Q: What surface does this 65-residue minibinder cover on its target, a Roadblock/LC7 domain-containing protein?

Target: MSEEEHYKLSENIMNLDSGIRFVTIIGNQGQMLYRGKRENIENYLDLYDQKLSAEHVLKSWKIRKEFEDAIGKTKFVMAQYEKIRRYTIPIDENRLLYITTEPNLSNNSFIQNIRDLIETFKKTP

Starting binder: MKISKEDFEIAKKTFISLLLAGDIKSAYELMNALDKAGNDDEVLELFRILDAHEEYMKRTGRISQ

This is the structural model for those sequences.
Amino acid sequence: MSEEEHYKLSENIMNLDSGIRFVTIIGNQGQMLYRGKRENIENYLDLYDQKLSAEHVLKSWKIRKEFEDAIGKTKFVMAQYEKIRRYTIPIDENRLLYITTEPNLSNNSFIQNIRDLIETFKKTP
Amino acid sequence: MKISKEDFEIAKKTFISLLLAGDIKSAYELMNALDKAGNDDEVLELFRILDAHEEYMKRTGRISQ
């Protein structure tokens, strides 16, 4: 997947809801493959802490895979904080979406809309 | 304030030098400064350099994380 393809996916995700603050794509070795942010938002974490947080998300995702034979594949993870909400959603075996939103984002179809975009993205440009 | 192409080439060489010297704190200070000024593409490029550096350090056993 090219850098242009990551940009297009991120833009489509950003357009789903004005409460989406950051869209990051993380590689299976912890690489920062893409990061997009909404203009004029407050950055609660500096880049060191953002990178550290992404690495922790990846480690947690790998640990969750240890239980796949018993309970199936992890579909997504949501973490609710006072100032942000965070989602982790797989693109494929090698890449995770790491999305930060306003803490009270109210979109009943949010996860499904993202999954639909991922599947469209995988099929054709 | 968007960094010029010429200034970014200098910043990139500085960033690489800081990484090679093990001065990770200063390397992140440079990235944070660019990020605050709205240089998103440039920050992403520096992350790619950082990721490559970290992978090299892990492969050679110079860091364990």

A: Its second and third helices cover the target's strand from L33 to K37, nearby loops, and a helix bearing L47, Y48 and K51. All structures here, and all verdicts on binding, are computed rather than measured. Each design is built on the best so far, called the reference.

Q: Binder D40, in helix 3, grazes target K37, while T60 has no steady contact. Does D40L/T60I disrupt association with the target?

A: No, predicted association is about the same, so the start remains the reference. L40 rests against target K37, but binder D35 loses its salt bridge to that lysine, perhaps an even trade.

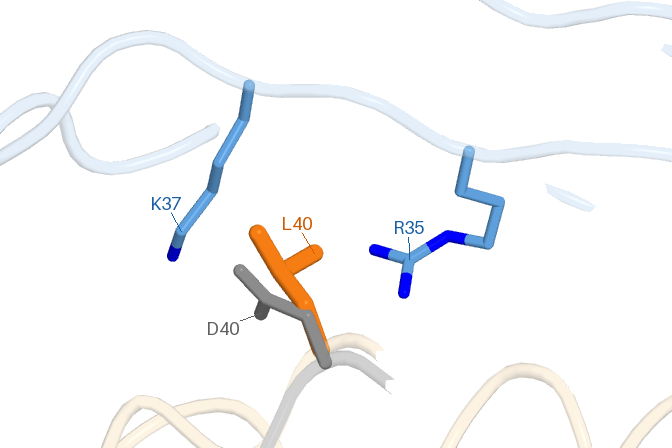
D40L beside target R35 and K37, with the old side chain gray, the new one orange and target residues blue. The close-ups each come from a single predicted structure, whose polar contacts are dashed; the text counts only contacts that most of the models share.

Q: Binder Y28, in helix 2, lies against target L47 and Y48, and L44, in helix 3, against target M32 and Y34. Assume Y28W/L44D is introduced. Is binding predicted to drop?

A: Yes, steeply, and no reliable pose emerges. A charge on a greasy patch could be costly, as could the larger ring.

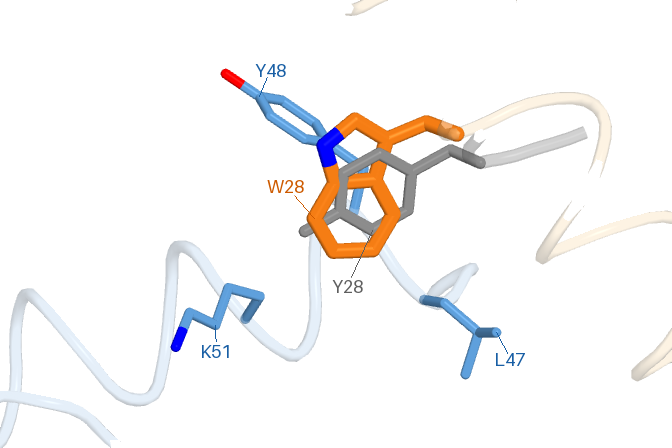
Y28W with target L47, Y48 and K51.

Q: In helix 3, binder E54 sits near the target's E55, while the binder's own E55 has no steady partner. Could E54M/E55L give a tighter hold?

A: Yes, a tighter hold is predicted, and this becomes the reference. M54 makes no lasting contact, and L55 meets target Q29. Relief of charge repulsion, added packing or both may be responsible.

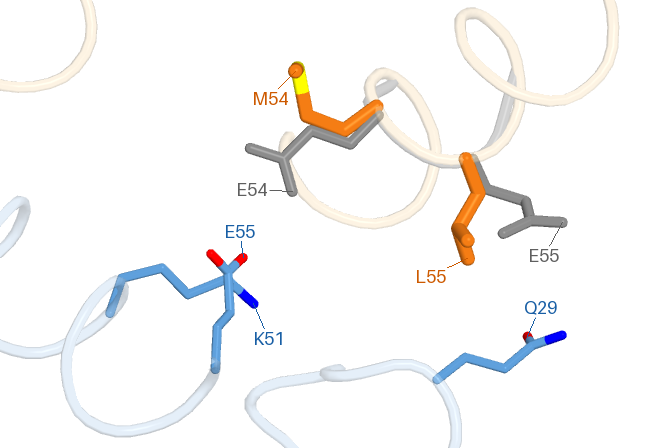
E54M/E55L with target Q29, K51 and E55.

Q: Binder N32, in helix 2, touches target L47 and hydrogen-bonds to its backbone. R48, in helix 3, forms a salt bridge with target E3. How does N32T/R48Y change affinity?

A: It probably lowers it. The new tyrosine touches target L33 and bonds to its backbone, but T32 hardly reaches target L47. The lost hydrogen bond and salt bridge may outweigh the gain.

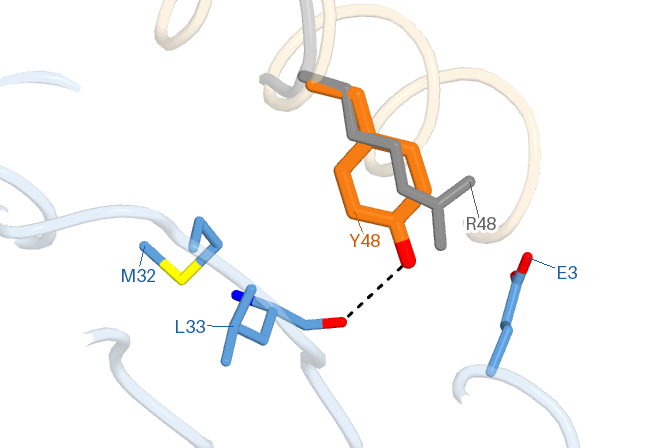
R48Y with target E3, M32 and L33.

Q: So binder R48 still pairs with target E3, and S64, in a loop, has no steady contact. Would R48H/S64P beat the reference?

A: Most likely, yes, and both mutations carry forward. H48 settles against target L33, while P64 stays out of the interface. Binder L44 and L55 gain contacts with target E3 and Q31, respectively. The compact histidine may let helix 3 seat better, though the proline could contribute.

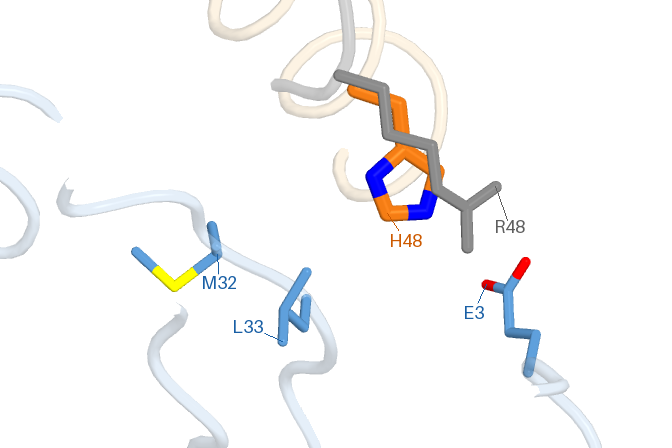
R48H with target E3, M32 and L33.

Q: Binder D40 now forms a salt bridge with target K37, and E29, in helix 2, has no regular partner. With E29D/D40I, would the complex be more or less stable?

A: Less stable, by prediction. I40 only brushes target R35, and target K37 loses its bridges to both binder positions 35 and 40, a plausible cause.

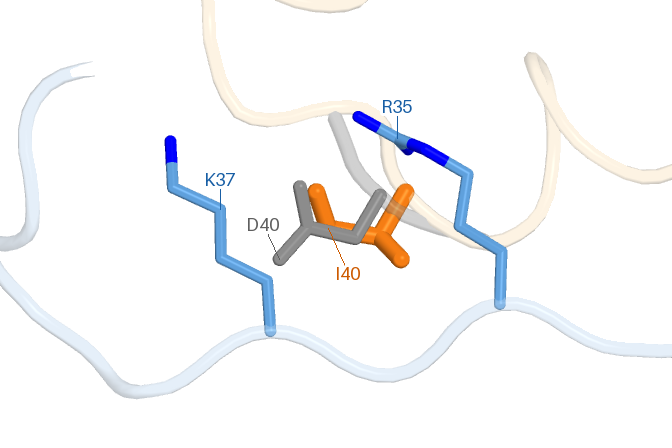
D40I with target R35 and K37.

Q: Binder Y28 touches target L47, Y48 and K51, and L44 touches target E3 and Y34. Does Y28W/L44F disrupt association?

A: Yes, predicted association suffers badly. Yet W28 keeps the same neighbours, and F44 lies along target M32, L33 and Y34. The contacts don't explain so large a loss.

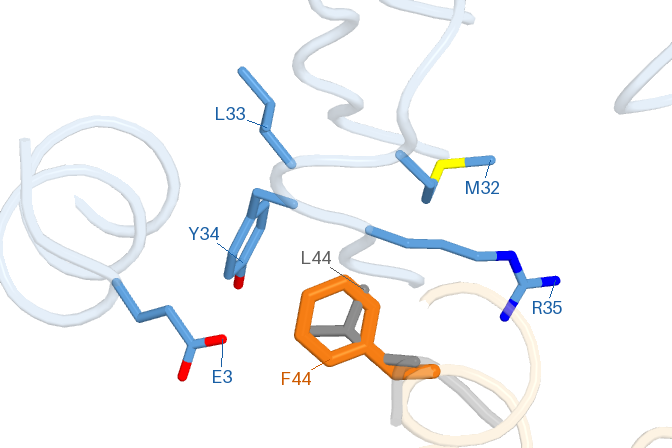
L44F with target E3 and M32 through R35.

Q: Suppose D40Q/L44N replaces the binder's aspartate paired with target K37 and its leucine against target E3 and Y34. Is binding predicted to drop?

A: No, it's predicted to rise, making this the reference. Q40 hydrogen-bonds to the backbone of target K37, and N44 to that of target R35 while still touching Y34. Binder H48 also gains a hydrogen bond to target E3. Amides seem suited to the strand's available backbone groups, though neither mutation can be credited alone.

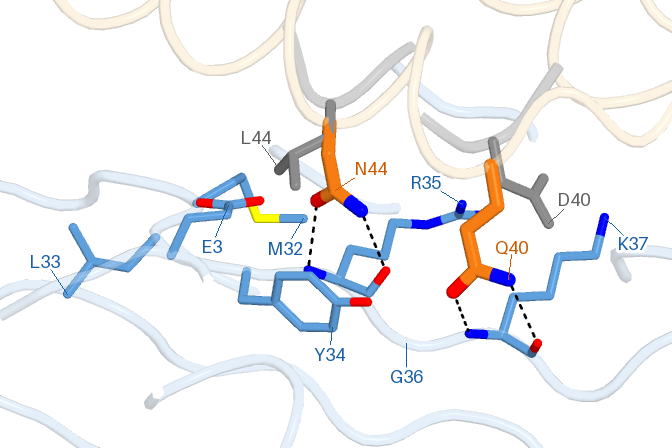
D40Q/L44N with target E3 and M32 through K37.

Q: Binder Q40 has that backbone bond. D51, in helix 3, touches target Q31, bonds to the backbone of target M32 and pairs with target K51. Could Q40I/D51A tighten the hold?

A: No, the modelled hold is far looser. I40 and A51 still touch target K37 and Q31, respectively, but neither side chain can form hydrogen bonds or salt bridges, which likely explains the fall.

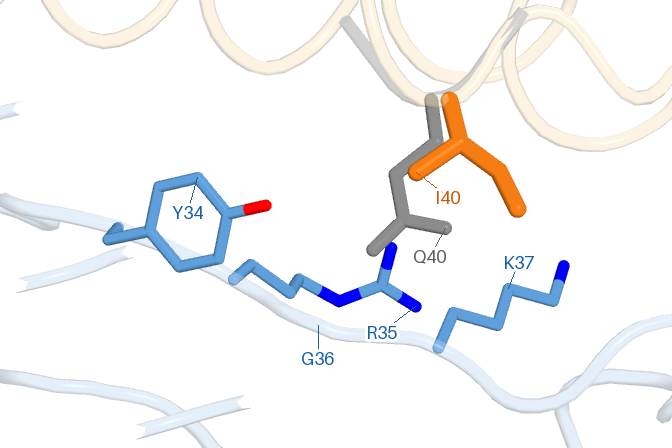
Q40I with target Y34 through K37.

Q: Binder Y28 leans on the target helix. D35, in helix 2, bridges to the target's R35 and K37, bonds to its N43 and touches its L47. How does Y28I/D35H change affinity?

A: It probably lowers it greatly. The binder can't be placed with confidence, so losing the aromatic ring and the negative charge is only a suggested cause.

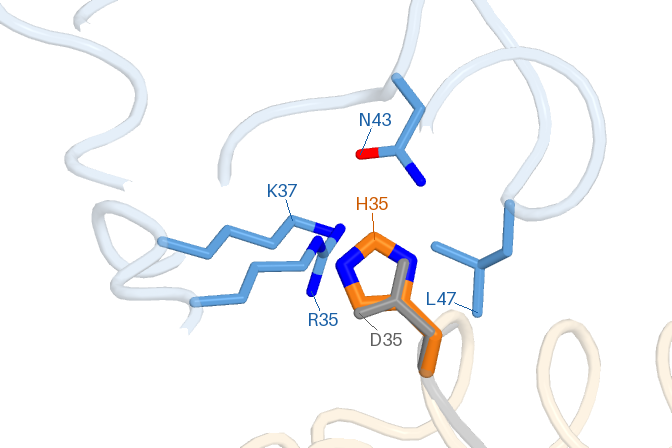
D35H overlaid on the reference pose, with target R35, K37, N43 and L47.

Q: In helix 2, binder M31 skims target L47, whose backbone binder N32 holds. Would M31V/N32Q beat the reference?

A: Probably not; it's expected to fall far short. V31 contacts target L47, and Q32 keeps the backbone bond while reaching target D46. Binder F47, in helix 3, trades target K51 for R35. These modest changes leave the large drop unexplained.

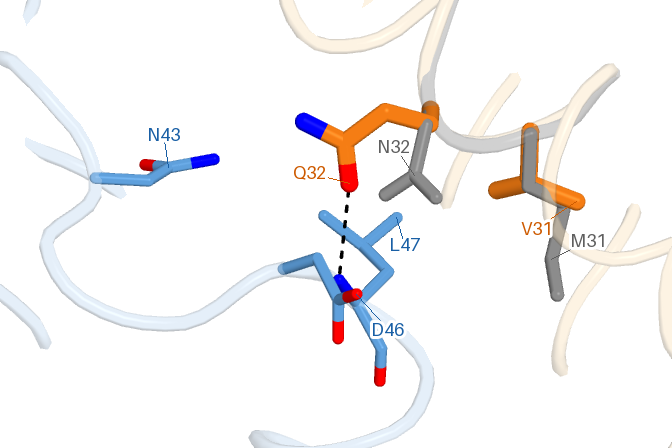
M31V/N32Q with target N43, D46 and L47.

Q: Binder F47 nestles among target M32, L47 and K51, and D51 also engages that methionine and lysine. Would F47E/D51E make the complex more or less stable?

A: Much less stable in the prediction, with no dependable pose. A carboxylate is presumably a poor substitute for a ring in hydrophobic surroundings, and the longer acid at 51 may add strain.

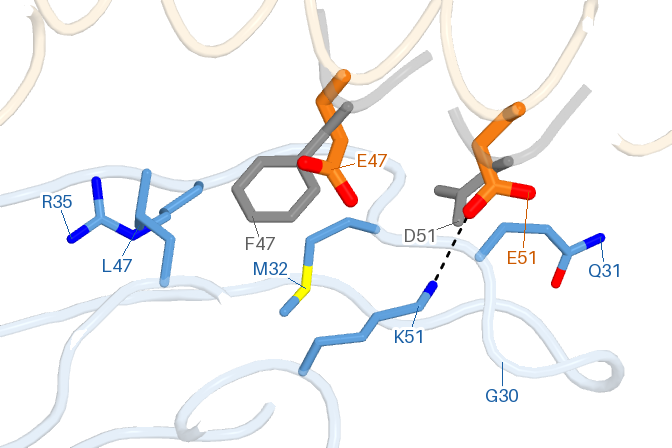
F47E/D51E with target Q31, M32, R35, L47 and K51.

Q: Take binder Y28 again, against target L47, Y48 and K51, and D35, paired with target R35 and K37. Does Y28R/D35N disrupt association?

A: Yes, severely, as modelled. R28 forms salt bridges with target D46 and D49, but the binder shifts. N35 keeps only its contact with target L47, and binder Q40 leaves target K37. The new bridges apparently can't replace the grip on the strand.

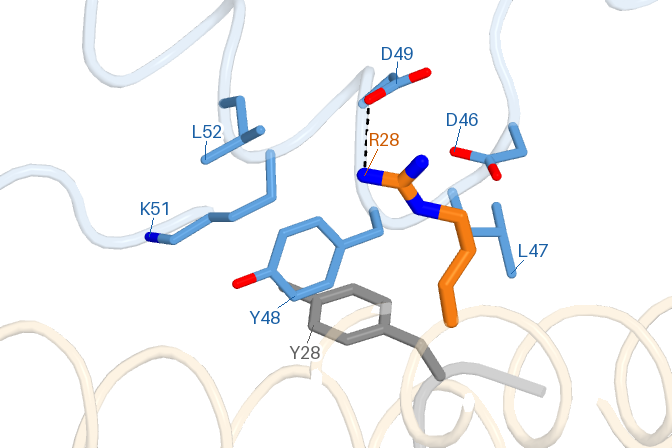
Y28R with target D46, L47, Y48, D49 and K51.

Q: Binder N32 and D51 bond to the target backbone at L47 and M32, respectively. Assume N32Y/D51Q goes in. Is binding predicted to drop?

A: Yes, sharply, and the pose is uncertain. Tyrosine may be too bulky for the asparagine's place, and glutamine lacks the charge to pair with target K51.

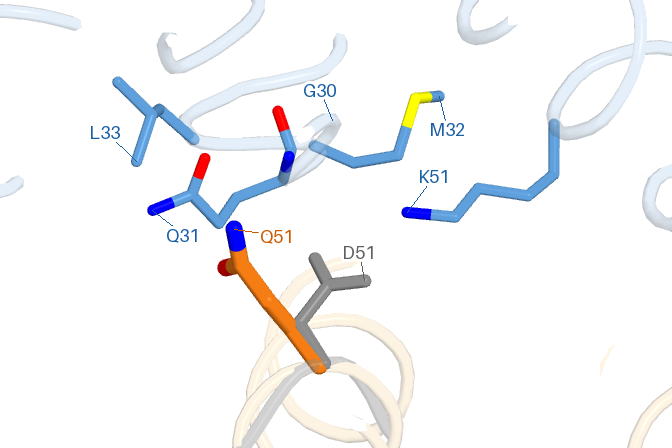
D51Q overlaid on the reference pose, with target G30 through L33 and K51.

Q: Binder Q40 holds the backbone of target K37, and D51 pairs with target K51. Could Q40T/D51E give a tighter hold?

A: No, a much looser one is predicted. E51 keeps the aspartate's contacts, but T40 merely grazes target R35 and K37, and binder L55 leaves target Q29. Threonine may be too short for the backbone bond, or glutamate may nudge the helix.

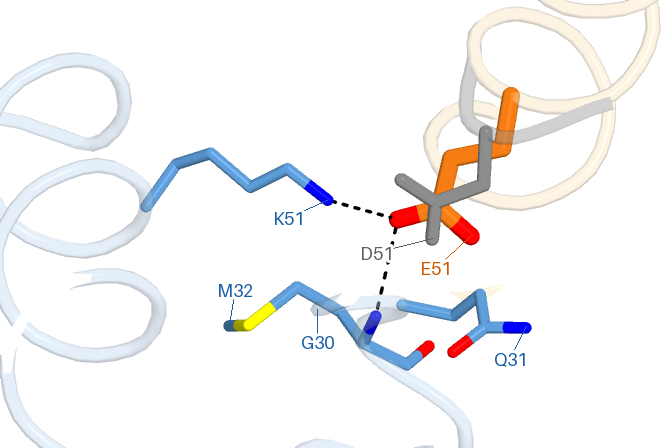
D51E with target G30, Q31, M32 and K51.

Q: Binder N32 and D35 both touch target L47, with D35 also bridging to target R35 and K37. How does N32H/D35N change affinity?

A: It probably lowers it a great deal, and there is no trustworthy pose to inspect. Removing the charge beside two basic residues may hurt, as may replacing a small amide with a ring.

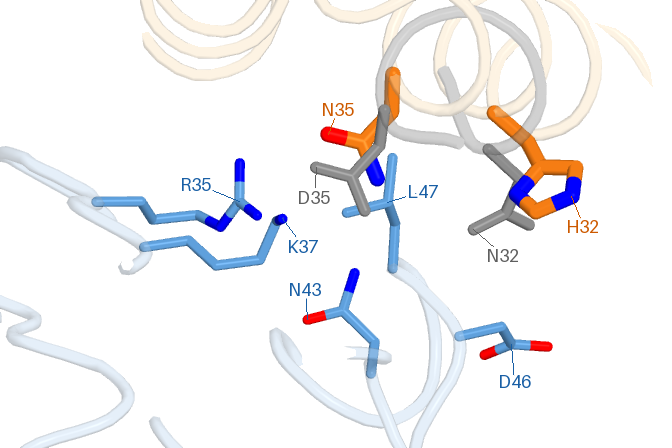
N32H/D35N with target R35, K37, N43, D46 and L47.

Q: Which design comes out best overall?

A: The one carrying D40Q/L44N/R48H/E54M/E55L/S64P. It is predicted to bind far better than the start, with a confidently modelled interface.

Its sequence: MKISKEDFEIAKKTFISLLLAGDIKSAYELMNALDKAGNQDEVNELFHILDAHMLYMKRTGRIPQ

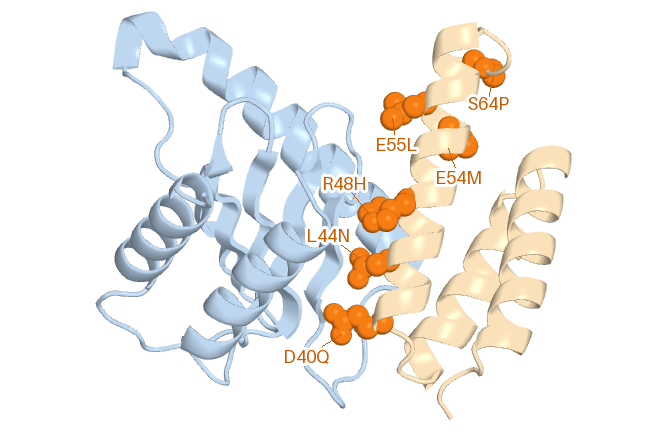
The final complex, with the target pale blue, the binder pale orange and side chains that differ from the start as orange spheres.

Q: What does this target want from a binder?

A: The predictions favor aromatic Y28 and F47 against the target's L47 and K51, surrounded by well-placed polar groups. These include a small amide, N32, for the backbone of target L47, and two short acids: D35 for target R35 and K37, and D51 for target K51 and the M32 backbone. Along the target strand, they favor the binder amides Q40 and N44 and a compact H48. Further along, they favor an uncharged residue at 54, and L55 against target Q29 and Q31.

They disfavor replacing binder Y28, N32, D35, F47 or D51, and even designs containing Y28W, N32Q, D35N or D51E fare poorly. Because the mutations come in pairs, each position's share is an inference, but side-chain length and shape appear to matter alongside charge.